Antibody Fv variants against a Parabasalia nitroreductase family protein

The target is a nitroreductase family protein from Parabasalia: MDVLLKRRSVRMFDPNFNIPREDLEKIMTAAQNYPCSYGRQEVDFVVCTNKELLQNLSDQLHHNIPEFEHYLDNRIAELHVKQTIWCDATCVVFLVSNKTKNFHADSKEMNMGEAGMSVIAAAEALGYNTLPVLMPANPAASEFTAKALNIPKEDLGLSIALGKALPEWKDHLQEKEIKSNVKYIE

The starting Fv, with VH and VL each numbered sequentially: VH: EVQLQQSGPELVKPGASVKISCKASGYTFDGSSTNWVKQSHGKSLEWIGDILPFEDIISYNQKFKARATLTVDKSSSTAYMELRSLTSEDSAVYYCVKKYYNFKGGYVFDVWGTGTTVTVSS VL: DIVMTQSPASLAVSLGQRATISCRASKSVEYDRFNFLHWYQQKPGQPPKLLIYLGSNLESGVPVRFSGSGSGTDFTLNIHPVEEEDVATYYCQHVLRPPKTFGSGTKLEIK

A model of the two together, with the target as the first chain:
């Protein structure tokens, strides 16, 4: 219950914190059980812990997505991050569609969301922090992501930054505003 | 041209609270931060805190953290600073500042409000 | 907290001469290729106005007779040639991390 109620996206990760491989394997084993239609598991996962690759890709994306470039500049200026796409996170999980399982129906985005939330829940349950990021699949720059990962750009989707928040991050949080409504029909 | 209009002067008793408003007029960048700055007697400048572009990101100077609350009302494009448990040392001019960096353009959007004078009388 | 020490507290300069204002940070305000320090001008009865951002970058619309230099912990604002309209108080501020503290100010007067 606490994972779902208390989780907040993190935008100040510790650039020197590395998630132990054993814990990454536990996270991914749990995430592979995401709900999907007919058990086809139409989303695959690419786990990247190569900091140099992540930094180089972040720099390419930063300067090649015009609608977000200024926001990313202000991540440097205001948040003091060096790797702007994933806010200095040292691990990124990329969600990738699996074409061999007919992952081209109108449920693709739903399956990506379900798989993404499974990664988030598993990581947060082990005490790690997360940030979902769509920018690596943005049509303006998805070729850079595709080349860096050796994956067709049409298969790219959501990415999840994983790591530990800097200690001071909690001091920057505001109370979350709930805008959605719940209606009961009895 | 962007202007930041602040609420008018406040005369308050020790121990009271004030809530200062800051409303942008004209064009503003959605991603701009709102900073709050105290100036005592036209000399000392003290940074109180800021709200960054992502609404979930707020920072306080620890000196003010227990007594200050920064908020933004998106529907009216108005930022607020509440300062509680006032003493005579809180008598000052308070500024809001909107800031946005444009590295490619080679400038900083850095606009100060008109200032709000707070006087705490015994 | 990073303490900003500004000197001198006041400065009297003849028209056309050079004014030099110093700002020292107790810890480096440089991170990755940026110096997170700004210079402001404040004339009486007005809010501060940004002159120099990130150590040495001249803000749009600010005259070229203003310049900023330095890195890490030691920064300088230069005004040359000084003009009558430059009578003001000048502040440095670091913006590296909270609290984003100001120097105590330097009042410039015409001799």
């Amino acid at each position: 219950m606490d994972v779902l109620l208390k989780r907040r996206s993190v935008r100040m990760f510790d650039p020197n914190f590395n998630i132990p491989r054993e814990d990454l394997e536990k996270i991914m084993t749990a995430a592979q059980n995401y709900p999907c239609s007919y058990g086809r598991q139409e989303v695959d996962f690419v786990v990247c812990t190569n900091k140099e690759l992540l930094q180089n890709l972040s720099d390419q994306l930063h300067h090649n997505i015009p609608e977000f470039e200024h926001y990313l500049d202000n991540r440097i200026a205001e948040l003091h991050v060096k790797q702007t796409i994933w806010c200095d996170a040292t691990c990124v999980v990329f969600l990738v569609s699996n074409k061999t399982k007919n992952f081209h129906a109108d449920s693709k985005e739903m399956n990506m969301g379900e798989a993404g939330m499974s990664v988030i829940a598993a990581a947060e349950a082990l005490g790690y922090n997360t940030l979902p990021v769509l920018m690596p699949a943005n049509p303006a720059a998805s070729e850079f992501t595709a080349k860096a990962l050796n994956i067709p750009k049409e298969d790219l989707g959501l990415s999840i930054a994983l790591g530990k928040a800097l200690p001071e991050w909690k001091d920057h949080l505001q109370e979350k505003e709930i805008k959605s409504n719940v209606k009961y029909i009895e | 041209e962007v202007q930041l209009q602040q609420s008018g002067p406040e005369l308050v008793k020790p121990g009271a609270s004030v809530k200062i408003s800051c409303k942008a007029s004209g064009y503003t960048f959605d991603g701009s931060s709102t900073n709050w700055v105290k100036q005592s007697h036209g000399k000392s400048l003290e940074w109180i805190g800021d709200i960054l572009p992502f609404e979930d990101i707020i920072s306080y100077n620890q000196k003010f953290k227990a007594r200050a609350t920064l908020t933004v009302d998106k529907s009216s494009s108005t930022a607020y600073m509440e300062l509680r448990s006032l003493t005579s040392e809180d008598s000052a001019v308070y500024y809001c500042v909107k800031k946005y960096y444009n590295f490619k353009g080679g400038y900083v959007f850095d606009v100060w409000g008109t200032g709000t004078t707070v006087t705490v009388s015994s | 907290d990073i303490v900003m020490t500004q000197s001198p507290a006041s400065l009297a300069v003849s028209l056309g001469q050079r004014a030099t204002i110093s700002c020292r940070a107790s810890k480096s305000v440089e991170y990755d290729r940026f110096n997170f320090l700004h210079w402001y001008q404040q004339k009486p009865g007005q809010p501060p106005k940004l002159l120099i951002y990130l150590g040495s970058n001249l803000e749009s619309g600010v005259p070229v007779r203003f310049s900023g230099s330095g890195s890490g912990t030691d920064f300088t604002l230069n005004i040359h040639p000084v003009e009558e309209e430059d009578v003001a108080t000048y502040y440095c501020q670091h913006v590296l991390r909270p609290p984003k503290t100001f120097g105590s100010g330097t009042k410039l007067e015409i001799k």

Every structure and every effect on binding described here is a computational prediction, and none has been measured.

The VH p.Glu55Asp / VL p.Tyr31Trp variant is predicted to bind the target more avidly than the starting design. In CDR-H2, Glu55 has no steady partner, whereas the shorter Asp forms salt bridges with target Arg11 and Arg75. In CDR-L1, Tyr31 meets only target His80, while the broader Trp ring also covers Ile76, Val81 and Lys82, where a helix runs into a loop. Better charge pairing and greater surface burial could each contribute. Both swaps are carried forward as the running best.

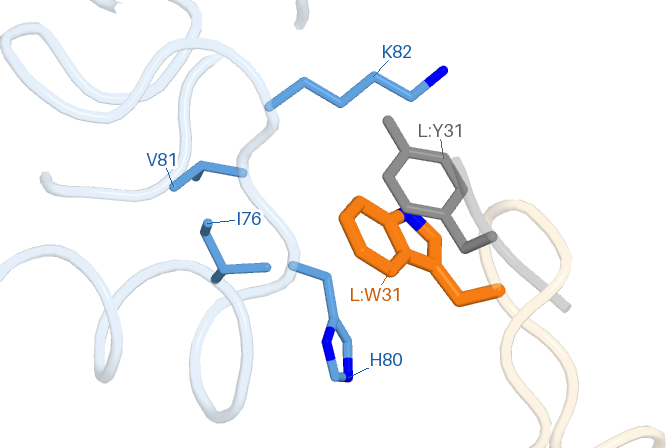
VL p.Tyr31Trp beside target Ile76, His80, Val81 and Lys82, with the old side chain gray, the new one orange and target residues blue. Dashes in these pictures mark polar contacts in a single prediction; the discussion ignores those that don't recur across predictions.

For VH p.Ile57Leu, the prediction is no change in affinity. Both isomers rest against target Leu79, Trp169 and His172, so this largely hydrophobic patch seems indifferent to where the side chain branches. The running best keeps Ile57.

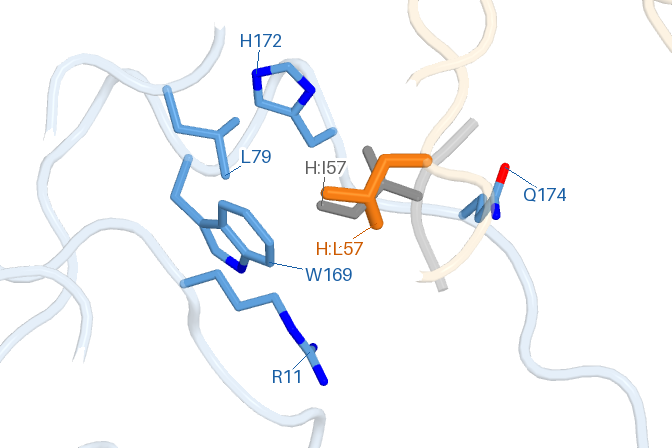
VH p.Ile57Leu with target Leu79, Trp169 and His172.

The VH p.Gly31Arg / p.Tyr100Ser / p.Asn102Gly variant is expected to show far weaker binding than the running best. Before the swaps, Gly31 in CDR-H1 grazes target His70, Tyr71 and Asn74, while in CDR-H3 Tyr100 lies against His70 and Asn102 hydrogen-bonds to Asp73. The variant cannot be placed reliably on the target. Arg may crowd the helix while the smaller residues give up their hold on it, but the causes cannot be separated. All three swaps are dropped.

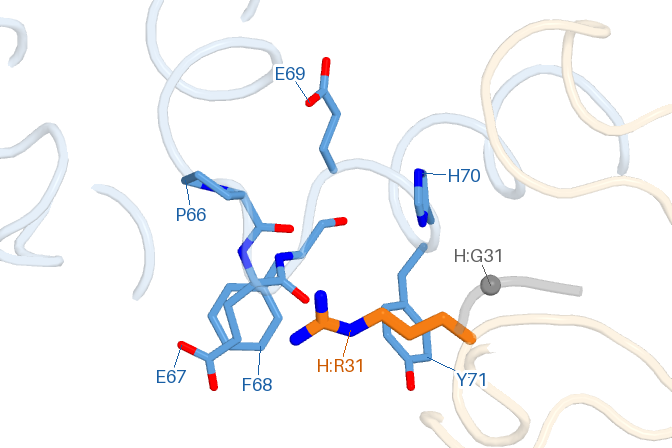
VH p.Gly31Arg near target Glu67, His70 and Tyr71, with the variant laid onto the earlier design's pose.

The computed outcome of VH p.Phe29Glu / p.Lys104Gln is no real change in binding to the target. Phe29 in CDR-H1 has no steady contact at this stage, and Glu there hydrogen-bonds to target His70. In CDR-H3, Lys104 only brushes His63, while Gln settles against Glu69. These polar contacts may merely repay the cost of shedding water, and neither swap is kept.

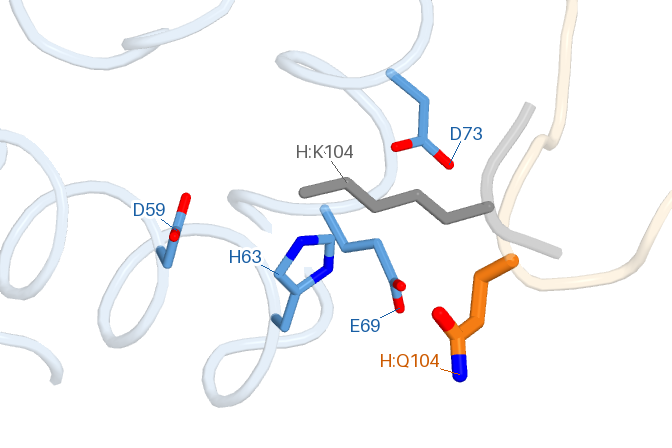
VH p.Lys104Gln with target His63, Glu69 and Asp73.

The VH p.Ile57Phe variant is predicted to bind much less avidly than the running best. Phe still reaches target Trp169 and His172 and adds Gln174, but it leaves Leu79. Nearby, VH Asp55 loses its packing against Arg11 and its salt bridge to Arg75. Since Leu is tolerated, the likely trouble is a bulky, rigid ring displacing CDR-H2. Ile57 stays.

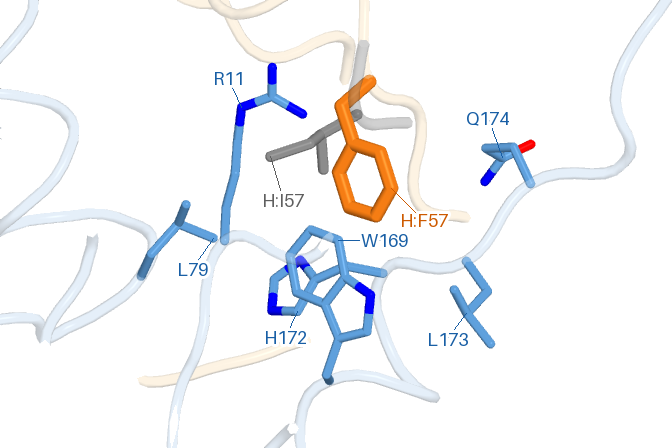
VH p.Ile57Phe with target Arg11, Leu79, Trp169, His172 and Gln174.

For VL p.Asp32Arg / p.Phe36Met, a large loss of affinity is predicted. In the running best, Asp32 of CDR-L1 forms a salt bridge with target Lys82, and Phe36 lies against Ala77 and His80. No dependable complex emerges after the swaps. Arg would put a positive charge next to a lysine, and Met would replace a flat ring with a flexible chain. Either could account for the result, and both are discarded.

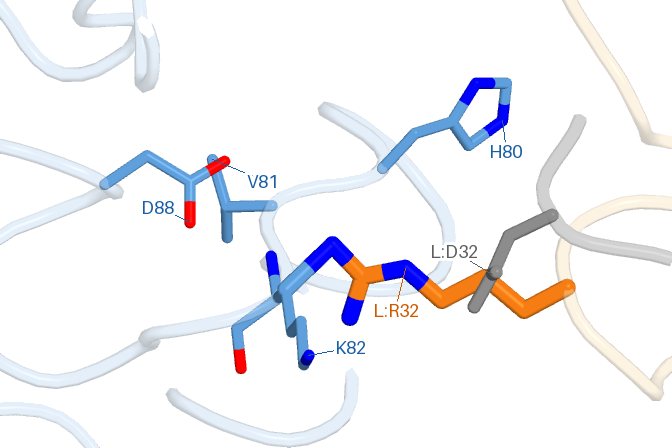
VL p.Asp32Arg near target His80, Val81 and Lys82.

The VH p.Tyr27Gln variant is expected to show binding on par with the running best. Tyr27 in CDR-H1 only skims target His70, and Gln has no steady contact, which suggests a position peripheral to the interface. A backbone hydrogen bond appears between VH Ile58 and target Leu173 without evident benefit. The swap is not adopted.

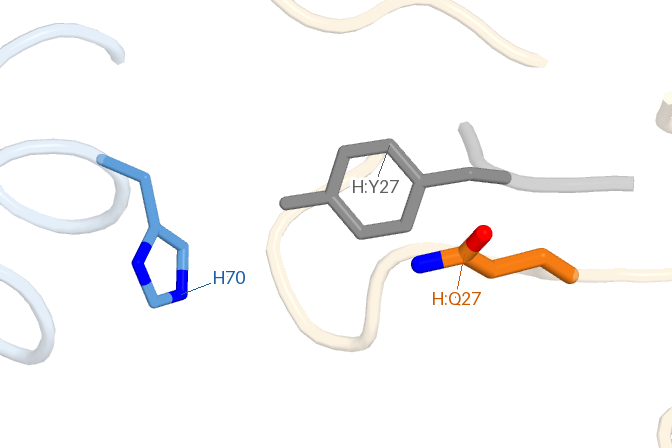
VH p.Tyr27Gln near target His70.

The expected outcome of VH p.Phe103Trp is essentially unchanged binding. Phe103 in CDR-H3 covers target Ile76 and Ala77. Trp keeps both and extends to Asp73, adding a hydrogen bond involving the backbone. There appears to be room for a larger ring but little reward for it, so Phe103 remains.

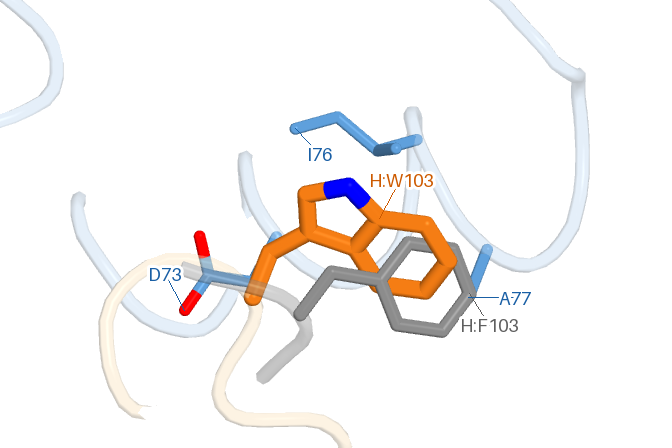
VH p.Phe103Trp with target Asp73, Ile76 and Ala77.

The VH p.Phe103Leu / p.Lys104Tyr variant is predicted to bind about as well as the running best. Leu103 keeps target Ile76 but lets go of Ala77, and position 104 trades a faint contact with His63 for a faint one with Ile76. VH Tyr100 gains a hydrogen bond to His70. Unless the swaps offset each other, hydrophobic cover of Ile76 seems sufficient at 103. Neither is retained.

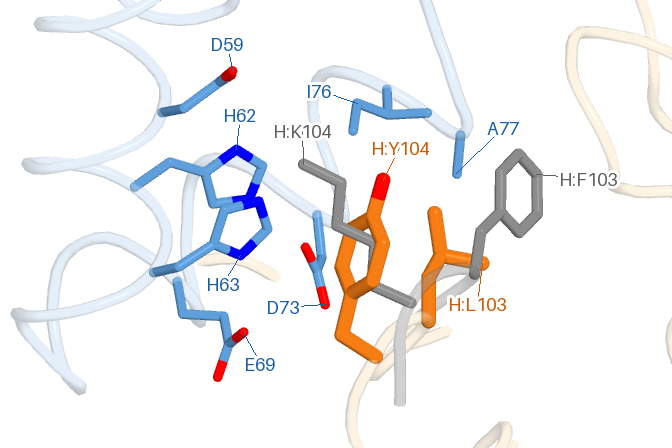
VH p.Phe103Leu / p.Lys104Tyr with target His63, Asp73, Ile76 and Ala77.

For VH p.Lys99Thr, the prediction is a gain of affinity. Neither residue at this CDR-H3 position makes steady contact with the target. Elsewhere, VH Ser33 gains a hydrogen bond involving the backbone with target Asn74, and VH Asp55 packs against Arg75, while VH Ser59 loses its hydrogen bond to His172. Direct contacts do not explain the gain, though a compact, uncharged residue may let the loops settle better. Thr99 joins the running best.

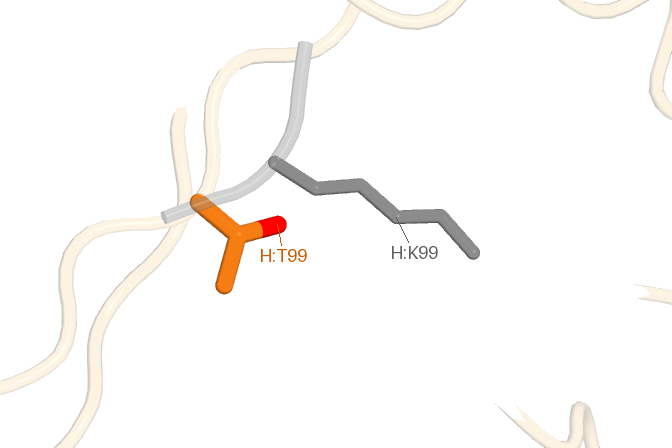
VH p.Lys99Thr, with no target residue close enough to be drawn.

The VH p.Gly31Phe / p.Tyr101Arg / VL p.Leu96Phe variant is expected to bind far more weakly than the running best. Beforehand, VH Gly31 sits just off target His70, Tyr71 and Asn74, and VH Tyr101 covers Ala77. VL Leu96 in CDR-L3 touches His80 and shares a backbone hydrogen bond with it. The variant has no trustworthy bound arrangement. A bulky replacement for Gly31 is again suspect, but so is a charge over the nonpolar Ala77. None of the swaps is kept.

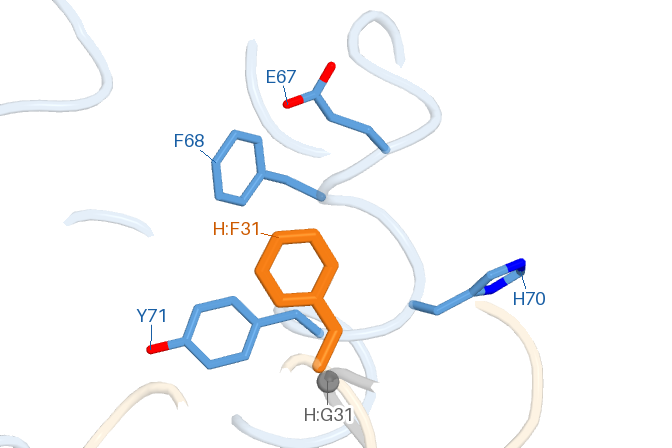
VH p.Gly31Phe near target Glu67, His70 and Tyr71.

The modelled outcome of VH p.Ile57Val / p.Tyr100Ala is no real change in binding. Val57 preserves contact with target Leu79 and Trp169 and also reaches His172. Ala100 gives up His70 and only brushes Asn74. Surrounding hydrogen bonds reshuffle, with VH Tyr101 replacing VH Ser33 as a partner for Asn74. The Tyr100 ring thus seems dispensable in this setting, and another aliphatic residue fits at 57. The running best is unchanged.

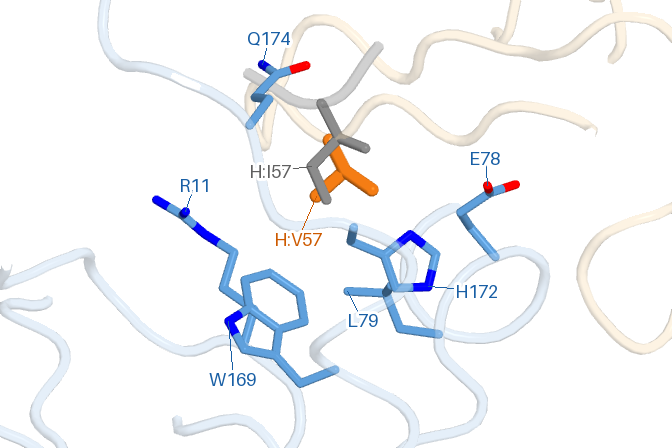
VH p.Ile57Val with target Leu79, Trp169 and His172.

The VH p.Asp30Thr / p.Ile57Leu / VL p.Leu96Tyr variant is predicted to bind more avidly than the running best. In CDR-H1, a glancing contact between Asp30 and target Tyr71 becomes a backbone hydrogen bond with Thr. Leu57 keeps Leu79 but leaves Trp169, and neighbouring VH Ile58 gains a backbone hydrogen bond with Gln174. VL Tyr96 retains both the packing and the hydrogen bond at His80, now offering an aromatic ring to the histidine. Because Leu57 alone made no predicted difference earlier, Thr30 and Tyr96 are the likelier contributors, though neither is isolated. All three are carried forward.

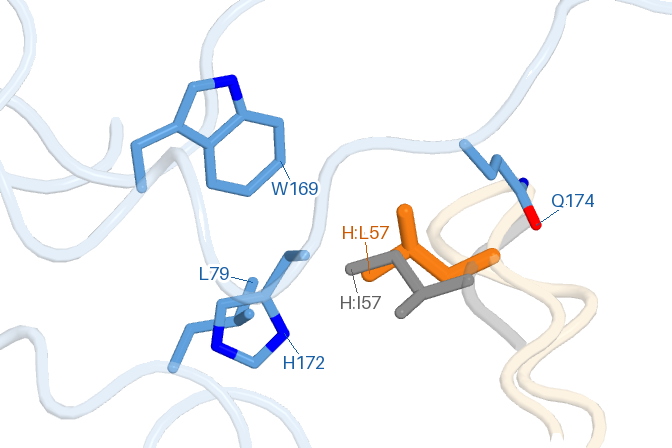
VH p.Ile57Leu with target Leu79, Trp169 and Gln174.

For VH p.Phe29Ser, a loss of affinity is predicted. Phe29 by now nestles against target Glu67, His70 and Tyr71, whereas Ser hardly reaches His70. CDR-H2 also rearranges: VH Phe54 moves from Met135 toward Asn74 and Arg75, and backbone hydrogen bonds to Arg11 and Gln174 disappear. Glu29 was tolerated, alongside Gln104, when Phe29 had no steady contact, so the ring's value probably depends on the present fit. Phe29 stays.

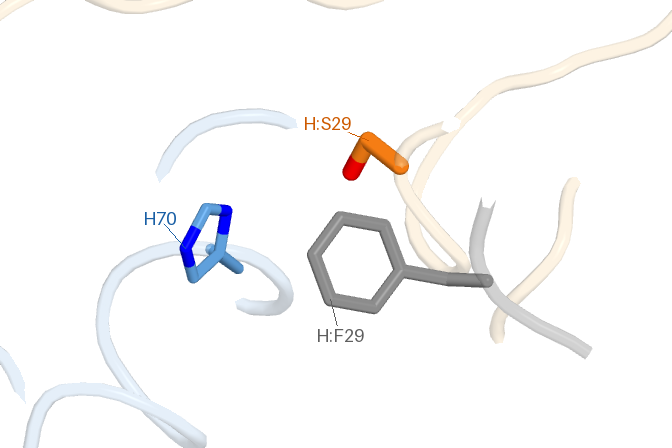
VH p.Phe29Ser near target His70, with the old binder laid onto the new pose.

The VH p.Phe29Tyr / p.Asp50Glu / p.Leu52Arg variant is expected to show much weaker binding than the running best. Phe29 begins against target Glu67, His70 and Tyr71, and in CDR-H2 Leu52 lies against Glu78, with the like-charged Asp50 close by. No convincing complex is found for the variant. Arg52 might in principle pair with Glu78, but it also nears Arg75. Glu50 could worsen the repulsion, and the Tyr29 hydroxyl may not fit. The responsible swap is unknown, and all are dropped.

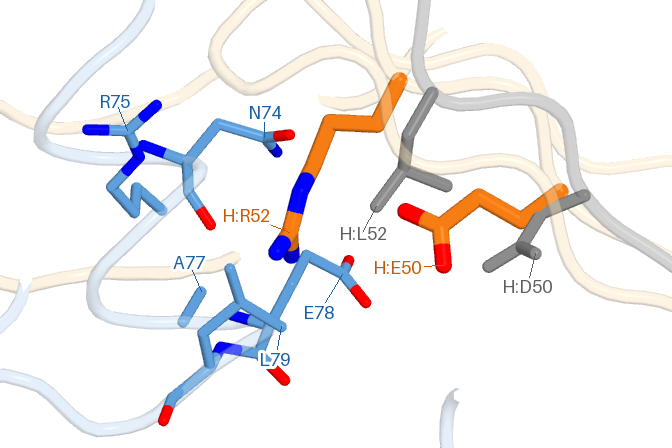
VH p.Asp50Glu / p.Leu52Arg near target Arg75, Glu78 and Leu79, with the variant laid onto the earlier design's pose.

The computed outcome of VH p.Thr30Asn / p.Tyr100Ala / p.Asn102Leu is a large loss of binding. Thr30's hydrogen bond to target Tyr71, Tyr100's contact with His70 and Asn102's light touch on Glu69 and Asp73 all vanish. The Fv shifts on the target, pulling VH Phe54 from Met135 and VH Asp55 from Arg11. Ala100 was tolerated before, so suspicion falls on Asn30, on a hydrophobic Leu102 beside acidic residues, or on the combination. The swaps are rejected.

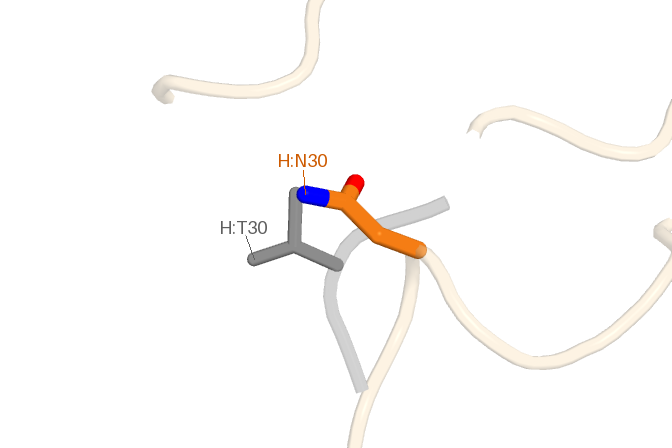
VH p.Thr30Asn, with the old binder laid onto the new pose and no target residue close enough to be drawn.

The best design overall carries VH p.Asp30Thr / p.Glu55Asp / p.Ile57Leu / p.Lys99Thr and VL p.Tyr31Trp / p.Leu96Tyr. Its interface is modelled with confidence, and it is predicted to bind far better than the starting Fv.

Its sequence is: VH: EVQLQQSGPELVKPGASVKISCKASGYTFTGSSTNWVKQSHGKSLEWIGDILPFDDLISYNQKFKARATLTVDKSSSTAYMELRSLTSEDSAVYYCVKTYYNFKGGYVFDVWGTGTTVTVSS VL: DIVMTQSPASLAVSLGQRATISCRASKSVEWDRFNFLHWYQQKPGQPPKLLIYLGSNLESGVPVRFSGSGSGTDFTLNIHPVEEEDVATYYCQHVYRPPKTFGSGTKLEIK

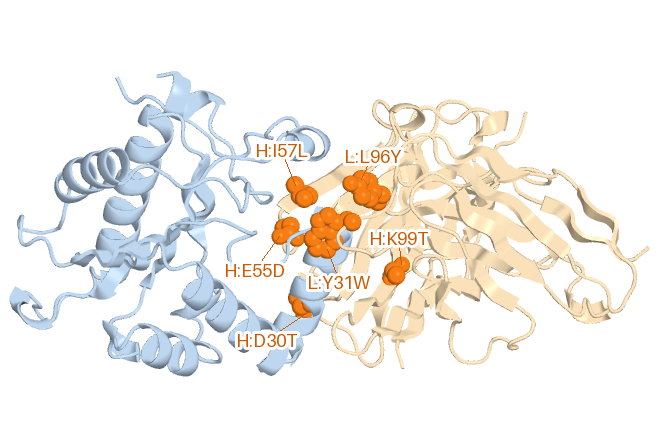
The whole final complex, with the target pale blue, the binder pale orange and side chains that differ from the start as orange spheres.

The predictions favor a binder that follows the target's helical stretch from Glu67 to Leu79 and the loop just beyond. Aromatic side chains cover much of this surface: VH Phe29 at His70 and Tyr71, VH Phe54 at Tyr71 and Met135, VH Tyr101 at Ala77, and VL Trp31, Phe36 and Tyr96 around His80. VH 57 suits an aliphatic residue against Leu79, and VH 103 accepts varied hydrophobic cover for Ile76. The favored design has Thr at VH 30 and, away from direct contact, at VH 99. Complementary charges complete the interface, with VH Asp55 and Asp56 at target Arg11, VH Asp55 also at Arg75, VL Asp32 at Lys82, VL Arg97 at Asp171 and VL Lys100 at Glu78.

The predictions most directly disfavor Phe at VH 57 and, in the final fit, Ser at VH 29. On the weaker evidence of combined swaps, they also argue against bulk at VH 31, replacing VH Asn102, and Arg at VH 52, VH 101 or VL 32. The swaps tried at VH 27, 103 and 104 bring no predicted gain, even where they add contacts.